The target is a nucleotidyltransferase from Clostridium chromiireducens.

Target sequence: MMDKRLSEKLNDFGKALLRLSEAIDESKDNSKSSTLKDGVIQRFEFCYEMCSKLIKYYLENEGIQEAKSPKSTFREGFKIGIIEDGEAWIDMLNDRNLTS

Starting nanobody, numbered sequentially along the chain: QVQLQESGGGLVQPGGSLRLSCAASGTPLSPLLDGWYRQAPGKERELVASIFLLDGTIYAESVEGRFTISRDNVKNTLYLQMNSLKPEDTAMYYCRDIMRGSWGQGTQVTVSS

Predicted complex (target, then binder):
Amino acid sequence: MMDKRLSEKLNDFGKALLRLSEAIDESKDNSKSSTLKDGVIQRFEFCYEMCSKLIKYYLENEGIQEAKSPKSTFREGFKIGIIEDGEAWIDMLNDRNLTS
Amino acid sequence: QVQLQESGGGLVQPGGSLRLSCAASGTPLSPLLDGWYRQAPGKERELVASIFLLDGTIYAESVEGRFTISRDNVKNTLYLQMNSLKPEDTAMYYCRDIMRGSWGQGTQVTVSS
């Protein structure tokens, strides 16, 4: 069951993911550009925040209070089956911490 | 490293249907973002359909309502159901694990009257 607001948020997230993938491709093609690398980092952070908010919105609509950290939000989403690979998301969080 | 193998392409008449498959091996497909691209002769490669979190999907405007992307996690396979095919859909079709950047070898779809 997916309401119109959840569907709109999901669509926006998908678009952000696609833009992130394009930035990654561009950065690989111009590997010396610090400006392109900064763009990848900014889009990654935006995607990460959107995903966390999306999962939080979904859990609250199901009556589940999320934990207060992004890691526990992703783990809770994995436990109830709305994401299939919580470890991939946790790995992205660890990579972000290493990047900053 | 994910290895991707497309199948299901072929020659079909306008209005017909095909189902493309993309079998992944080595590692499972990433659930974050996978998709199908196509490249017609003399044209740039374009994204046709993508699938991401919560089975959310995005389609190119030219195929919306006619194509359906789906995923079978047990078989580790990405699908593209193509209905109401038009000559303009003639292209080499590639599956991609988009977040990892991995490409398949492609499968040819030819729609001709």

All structures and changes in binding described here were predicted by computation, not observed in experiments.

The first candidate combined P31R, L54K and R100W. Binder L54, in CDR2, lay against target L10 and I82, while binder P31 and R100 only grazed target E84 and K28, respectively. The candidate scored far below the starting design and had no reliable binding pose. A charged lysine between two hydrophobic side chains may have been costly, although the three substitutions could not be judged separately.

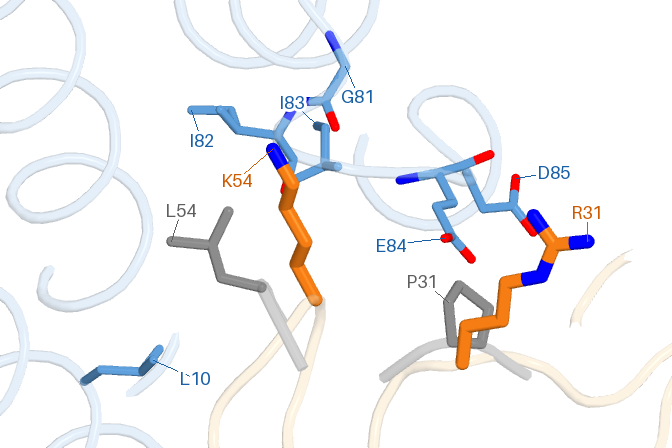
L54K and P31R overlaid on the earlier pose near target L10, I82 and E84, with old side chains in gray, new ones in orange and target residues in blue. These views use one predicted model apiece and draw its polar contacts as dashes; the text goes by what most predictions agree on, which may be fewer bonds.

Next, S50T added a methyl group to a CDR2 serine that made only marginal contact with target L18. The score was about the same, and the starting sequence remained the working design. Threonine reached L18 no better than serine had, which suggested that the methyl group fitted without contributing much.

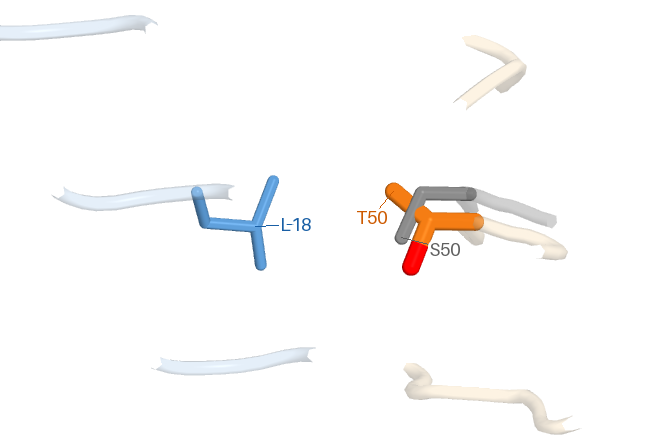
S50T beside target L18.

P31R, S50Y and R100E together replaced three binder residues that had brushed target E84, L18 and K28, respectively. This candidate was expected to be a much weaker binder, and its position on the target was uncertain. Tyrosine may have been too bulky at position 50, or losing the proline may have altered CDR1. The sparse original contacts did not explain the drop.

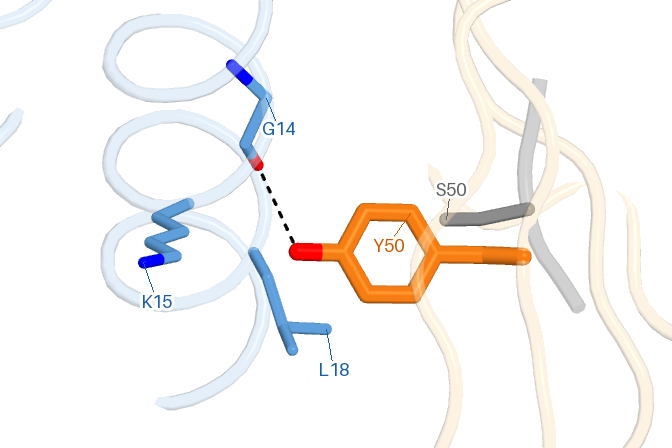
S50Y with target G14, K15 and L18.

Three CDR2 substitutions followed: S50T, L53G and G56T. Binder L53 rested on target F13 and I83, whereas S50 and G56 had just fleeting contact with target L18 and L10. The candidate scored far below the working design, with no dependable pose. Since S50T had been neutral alone, suspicion fell on the other two. Glycine at 53 removed a hydrophobic side chain, and threonine at 56 may have restricted the loop's backbone.

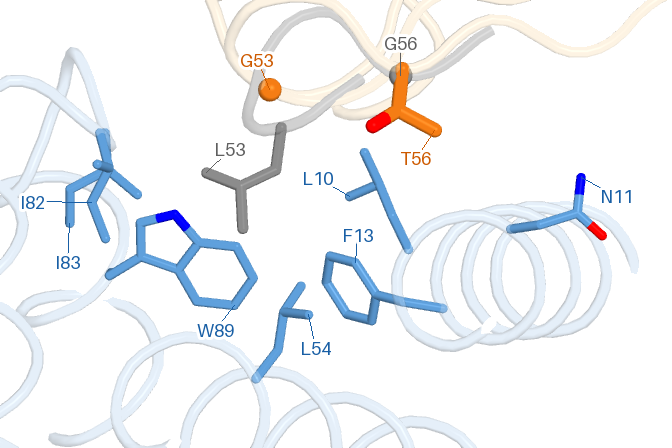
L53G and G56T on the earlier pose, near target L10, F13 and I83.

Another candidate carried L53I, G56Y and G101R. Binder L53 contacted target F13 and I83, G56 skimmed target L10, and G101 in CDR3 had no stable partner. Expected to be a stronger binder, it became the working design. The pose shifted, bringing I53 onto target L10. Binder Y56 lay across target S7, L10 and N11 and hydrogen-bonded to N11, while R101 packed against target I24 and D25 and formed a salt bridge with D25, despite the positive K28 nearby. Binder R96 gained a hydrogen bond to target S21, though binder I58 left target K15 and L18. Replacing two glycines with side chains that reached the target probably helped, but no single substitution could be credited.

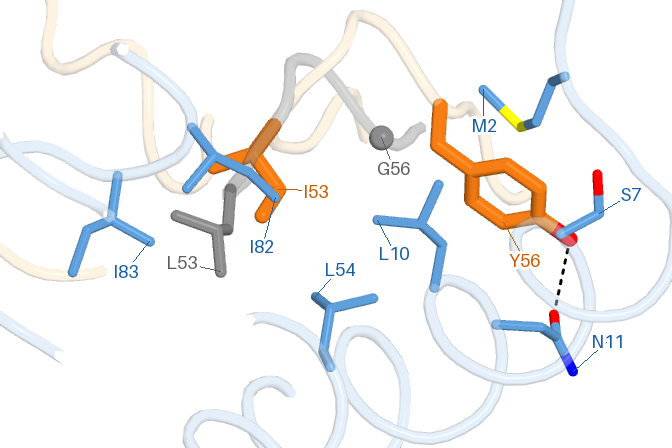
L53I and G56Y among target S7, L10, N11 and I83.

L33V, Y56N and I98L were then tried together. Binder L33, in CDR1, packed against target L17 and L18; Y56 covered target S7, L10 and N11; and I98 lightly touched target L18 and S21. The candidate scored below the working design. Valine kept only L17, and asparagine only L10. Binder L98 gained packing and a backbone hydrogen bond with target S21, but binder R96 lost its bond to that serine. The two shortened side chains probably gave up more than L98 supplied.

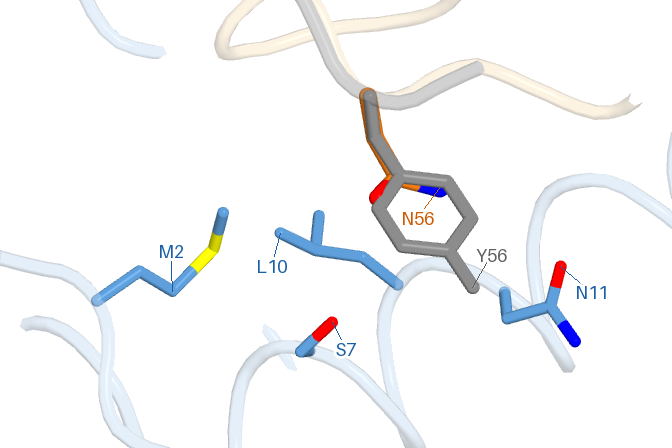
Y56N facing target M2, S7, L10 and N11.

The next set was L33A, S50H and L54V. Binder L33 sat on target L17 and L18, S50 at the edge of target L18, and binder L54, in the shifted pose, against target L10 and Y58. A much weaker binder was expected, and no convincing complex emerged. Trimming two leucines may have left gaps in the hydrophobic packing, and the larger histidine may also have crowded position 50.

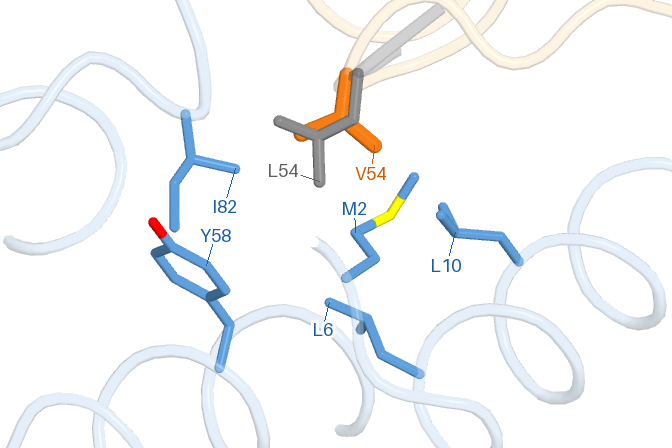
L54V near target L6, L10, Y58 and I82.

F52L exchanged a single CDR2 ring for a smaller aliphatic side chain. The phenylalanine had contacted target L10, F13, G14 and L17. This candidate scored far above the working design and replaced it. Leucine retained all these partners except L17. Elsewhere, binder P31 and L32 gained target I83 and binder M99 gained target A88, although R101 lost its packing against target D25. The smaller side chain, still hydrophobic, may have let the neighboring loops settle closer.

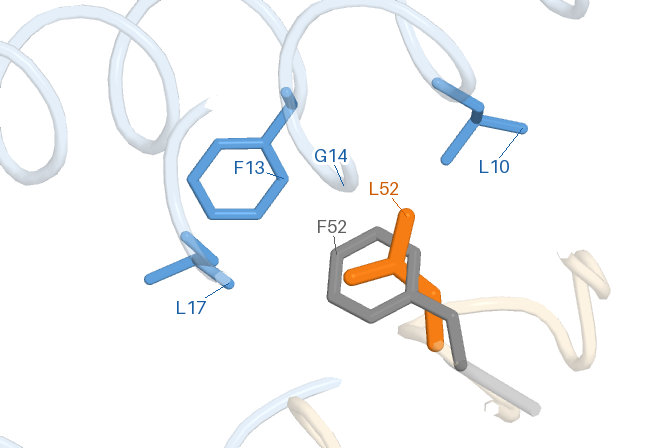
F52L against target L10, F13, G14 and L17.

At the same position, L52N put an amide where leucine had met target L10, F13 and G14. The candidate was expected to be a far weaker binder and could not be placed with confidence. Asparagine is close to leucine in size, so polarity was the likely cause: this nonpolar patch offered little to repay an amide for leaving water.

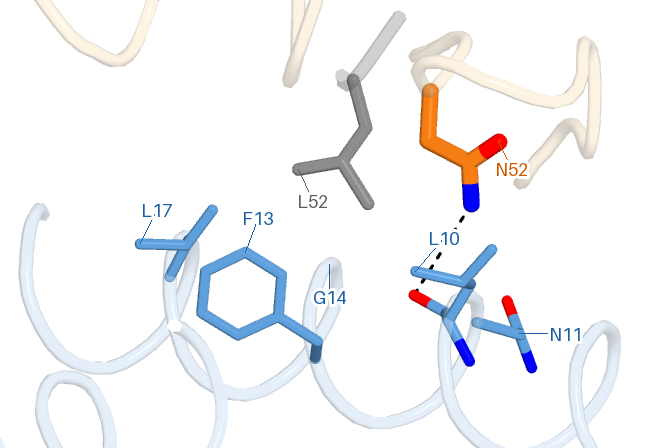
L52N with target L10, N11, F13 and G14.

Y56K replaced the binder tyrosine that spanned target S7, L10 and N11 and hydrogen-bonded to N11. Its score fell far below that of the working design. Lysine still packed against L10 and N11 and formed a hydrogen bond to S7 instead. However, binder P31 and L32 lost target I83, and M99 lost target A88. A flexible, charged chain apparently could not brace the interface as the broad ring had, even while keeping similar neighbors.

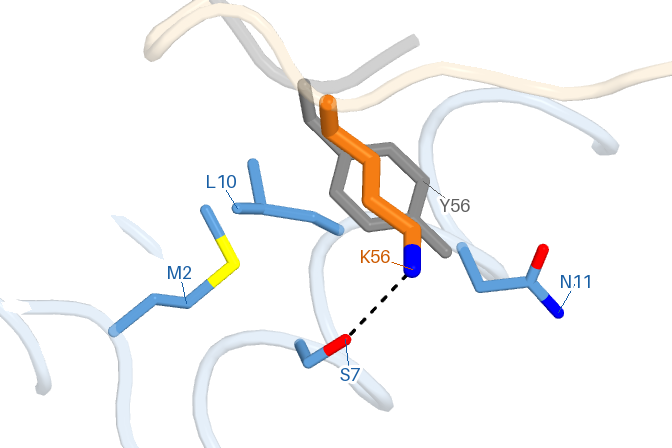
Y56K alongside target S7, L10 and N11.

S50N, L54Y and R101E came next. Binder S50 grazed target L18, and binder L54 nestled among target L10, Y58 and I82. Binder R101 packed against target S21, I24 and M92, hydrogen-bonded to S21 and paired with D25, close to K28. The combination was expected to be a much weaker binder, with no trustworthy pose. Glutamate would have faced repulsion from D25, whatever attraction K28 offered, and tyrosine may have overfilled the space at position 54.

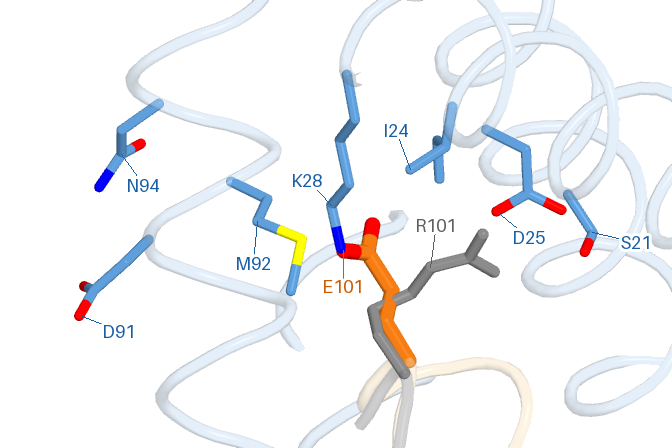
R101E near target S21, I24, D25 and K28.

A further candidate contained I53L, R96Y and R101M. Binder I53 touched target L10 and target L54. Binder R96 and R101, both in CDR3, each hydrogen-bonded to target S21 and formed a salt bridge with D25. The candidate scored far below the working design, and its binding mode was unresolved. Removing both positive partners of D25 was a plausible cause, although the return to leucine at 53 could have contributed.

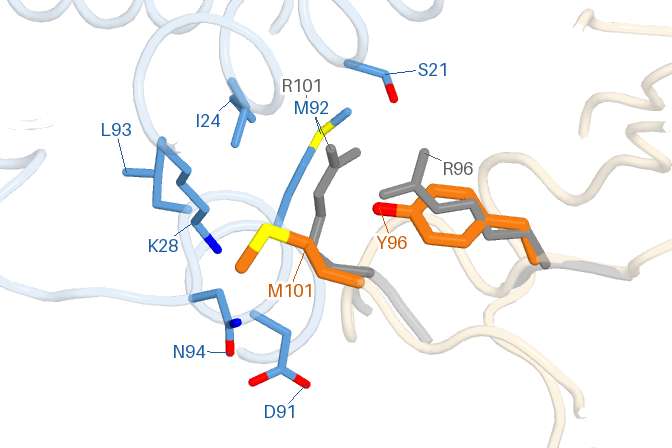
R101M and R96Y on the earlier pose, near target S21, I24, K28 and M92.

L32K, L52V and M99S altered one residue in each CDR. Binder L32 contacted target I83, E84 and W89, and L52 contacted target L10, F13 and G14. Binder M99 lay among target L17, A88, W89 and M92, with a backbone hydrogen bond to M92. A far weaker binder was expected, and no reliable pose was found. Adding a charge beside W89 while shortening two hydrophobic side chains probably disrupted the nonpolar center of the interface.

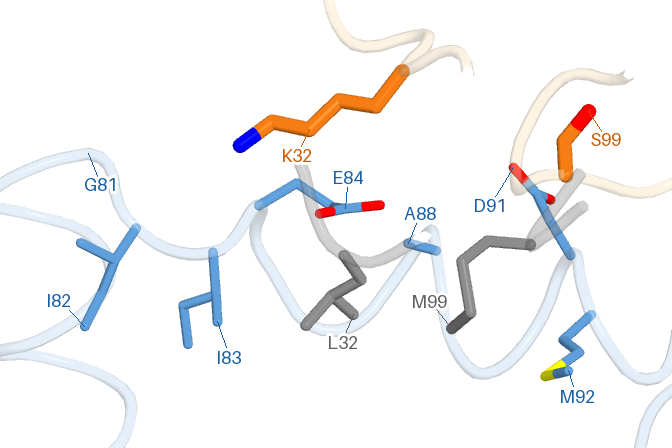
L32K and M99S on the earlier pose, near target I83, E84, A88 and M92.

L29F, L32Y and L33M all fell in CDR1. Binder L29 had no lasting target contact, L32 rested on target I83, E84 and W89, and L33 on target L17 and L18. The candidate scored above the working design, and all three substitutions were carried forward. F29 remained out of contact. Y32 kept the leucine's partners, added target F13, C51 and A88, and hydrogen-bonded to E84 and W89, while M33 extended to target G14. In CDR2, binder I53, L54 and I58 gained target I83, L6 and N11, respectively, but L52 drew away from target L10 and F13. Tyrosine seemed suited to a hydrophobic site with polar groups in reach, though its share of the gain was not isolated.

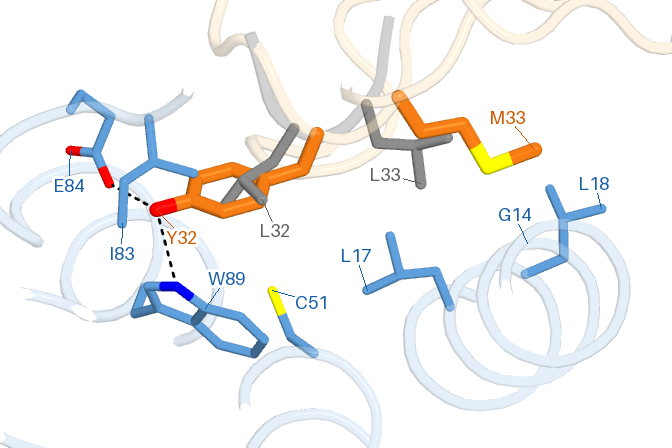
L32Y and L33M with target L17, L18, C51, I83, E84 and W89.

R101G restored the original glycine. The binder arginine had packed against target S21 and I24, paired with D25 near K28, and hydrogen-bonded to the backbone of target M92 and N94. The reversion was expected to be a weaker binder. Glycine made only a glancing contact with target R96, and binder M99 lost target L17. This single substitution indicated that the arginine's interactions outweighed any repulsion from K28.

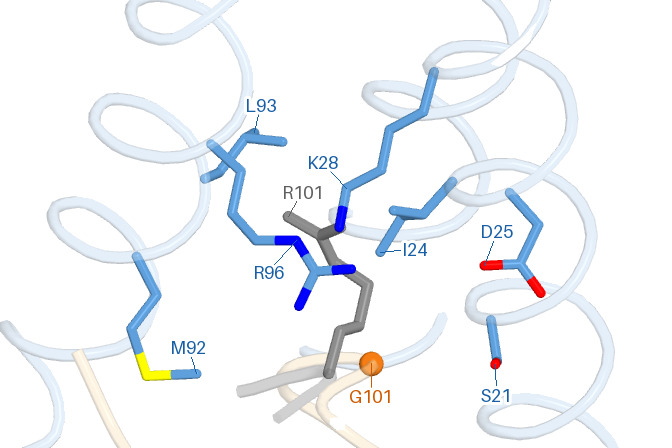
R101G near target S21, I24, D25 and M92.

L54V, I58G and R100K formed another combination. Binder L54 packed against target L6, Y58 and I82, and binder I58 against target N11. Binder R100 lay on target A88 and D91 and formed a salt bridge with D91. The candidate scored far below the working design and lacked a credible pose. Lysine preserved the charge but not arginine's broad hydrogen-bonding group, and the other substitutions removed hydrophobic bulk, so any of them could have mattered.

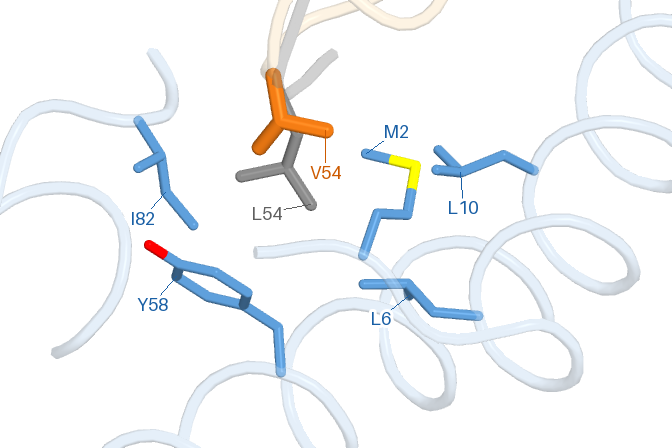
L54V on the earlier pose, near target L6, L10, Y58 and I82.

The best design overall carried L29F, L32Y, L33M, F52L, L53I, G56Y and G101R. It had a confidently predicted interface and was expected to be a far stronger binder than the starting nanobody.

Final sequence: QVQLQESGGGLVQPGGSLRLSCAASGTPFSPYMDGWYRQAPGKERELVASILILDYTIYAESVEGRFTISRDNVKNTLYLQMNSLKPEDTAMYYCRDIMRRSWGQGTQVTVSS

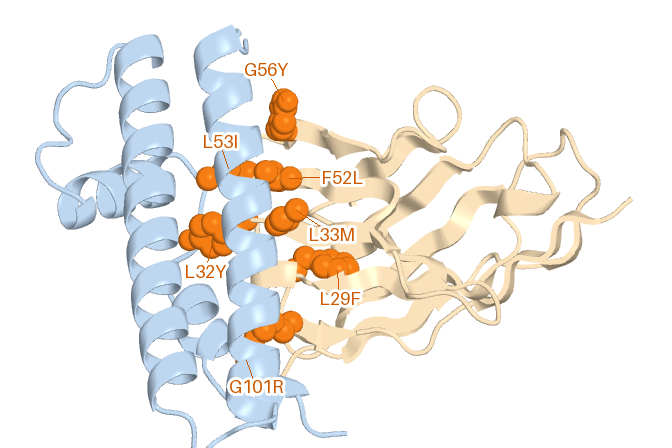
The final complex, with the target in pale blue, the binder in pale orange and side chains that differ from the start as orange spheres.

For this target, the predictions favored hydrophobic packing across its helices, flanked by hydrogen bonds and salt bridges. The best design placed binder Y32 against target I83, E84 and W89, with methionines at 33 and 99 covering the surface from target L18 to M92. In CDR2, it used aliphatic residues at 53 and 54 near target I83 and I82, and a tyrosine at 56 over target L10 and N11. Position 52 favored leucine over the bulkier phenylalanine or polar asparagine, although its direct packing had faded in the final model. Binder arginines at 96 and 101 served target D25, and another at 100 served target D91.

Single substitutions argued most clearly against an amide at 52, a lysine at 56 and loss of the side chain at 101. Combined substitutions also suggested, less certainly, avoiding shorter side chains at 33, 53, 54 and 99, charges within the hydrophobic patches, large residues at 50, and removal of the positive charges facing target D25.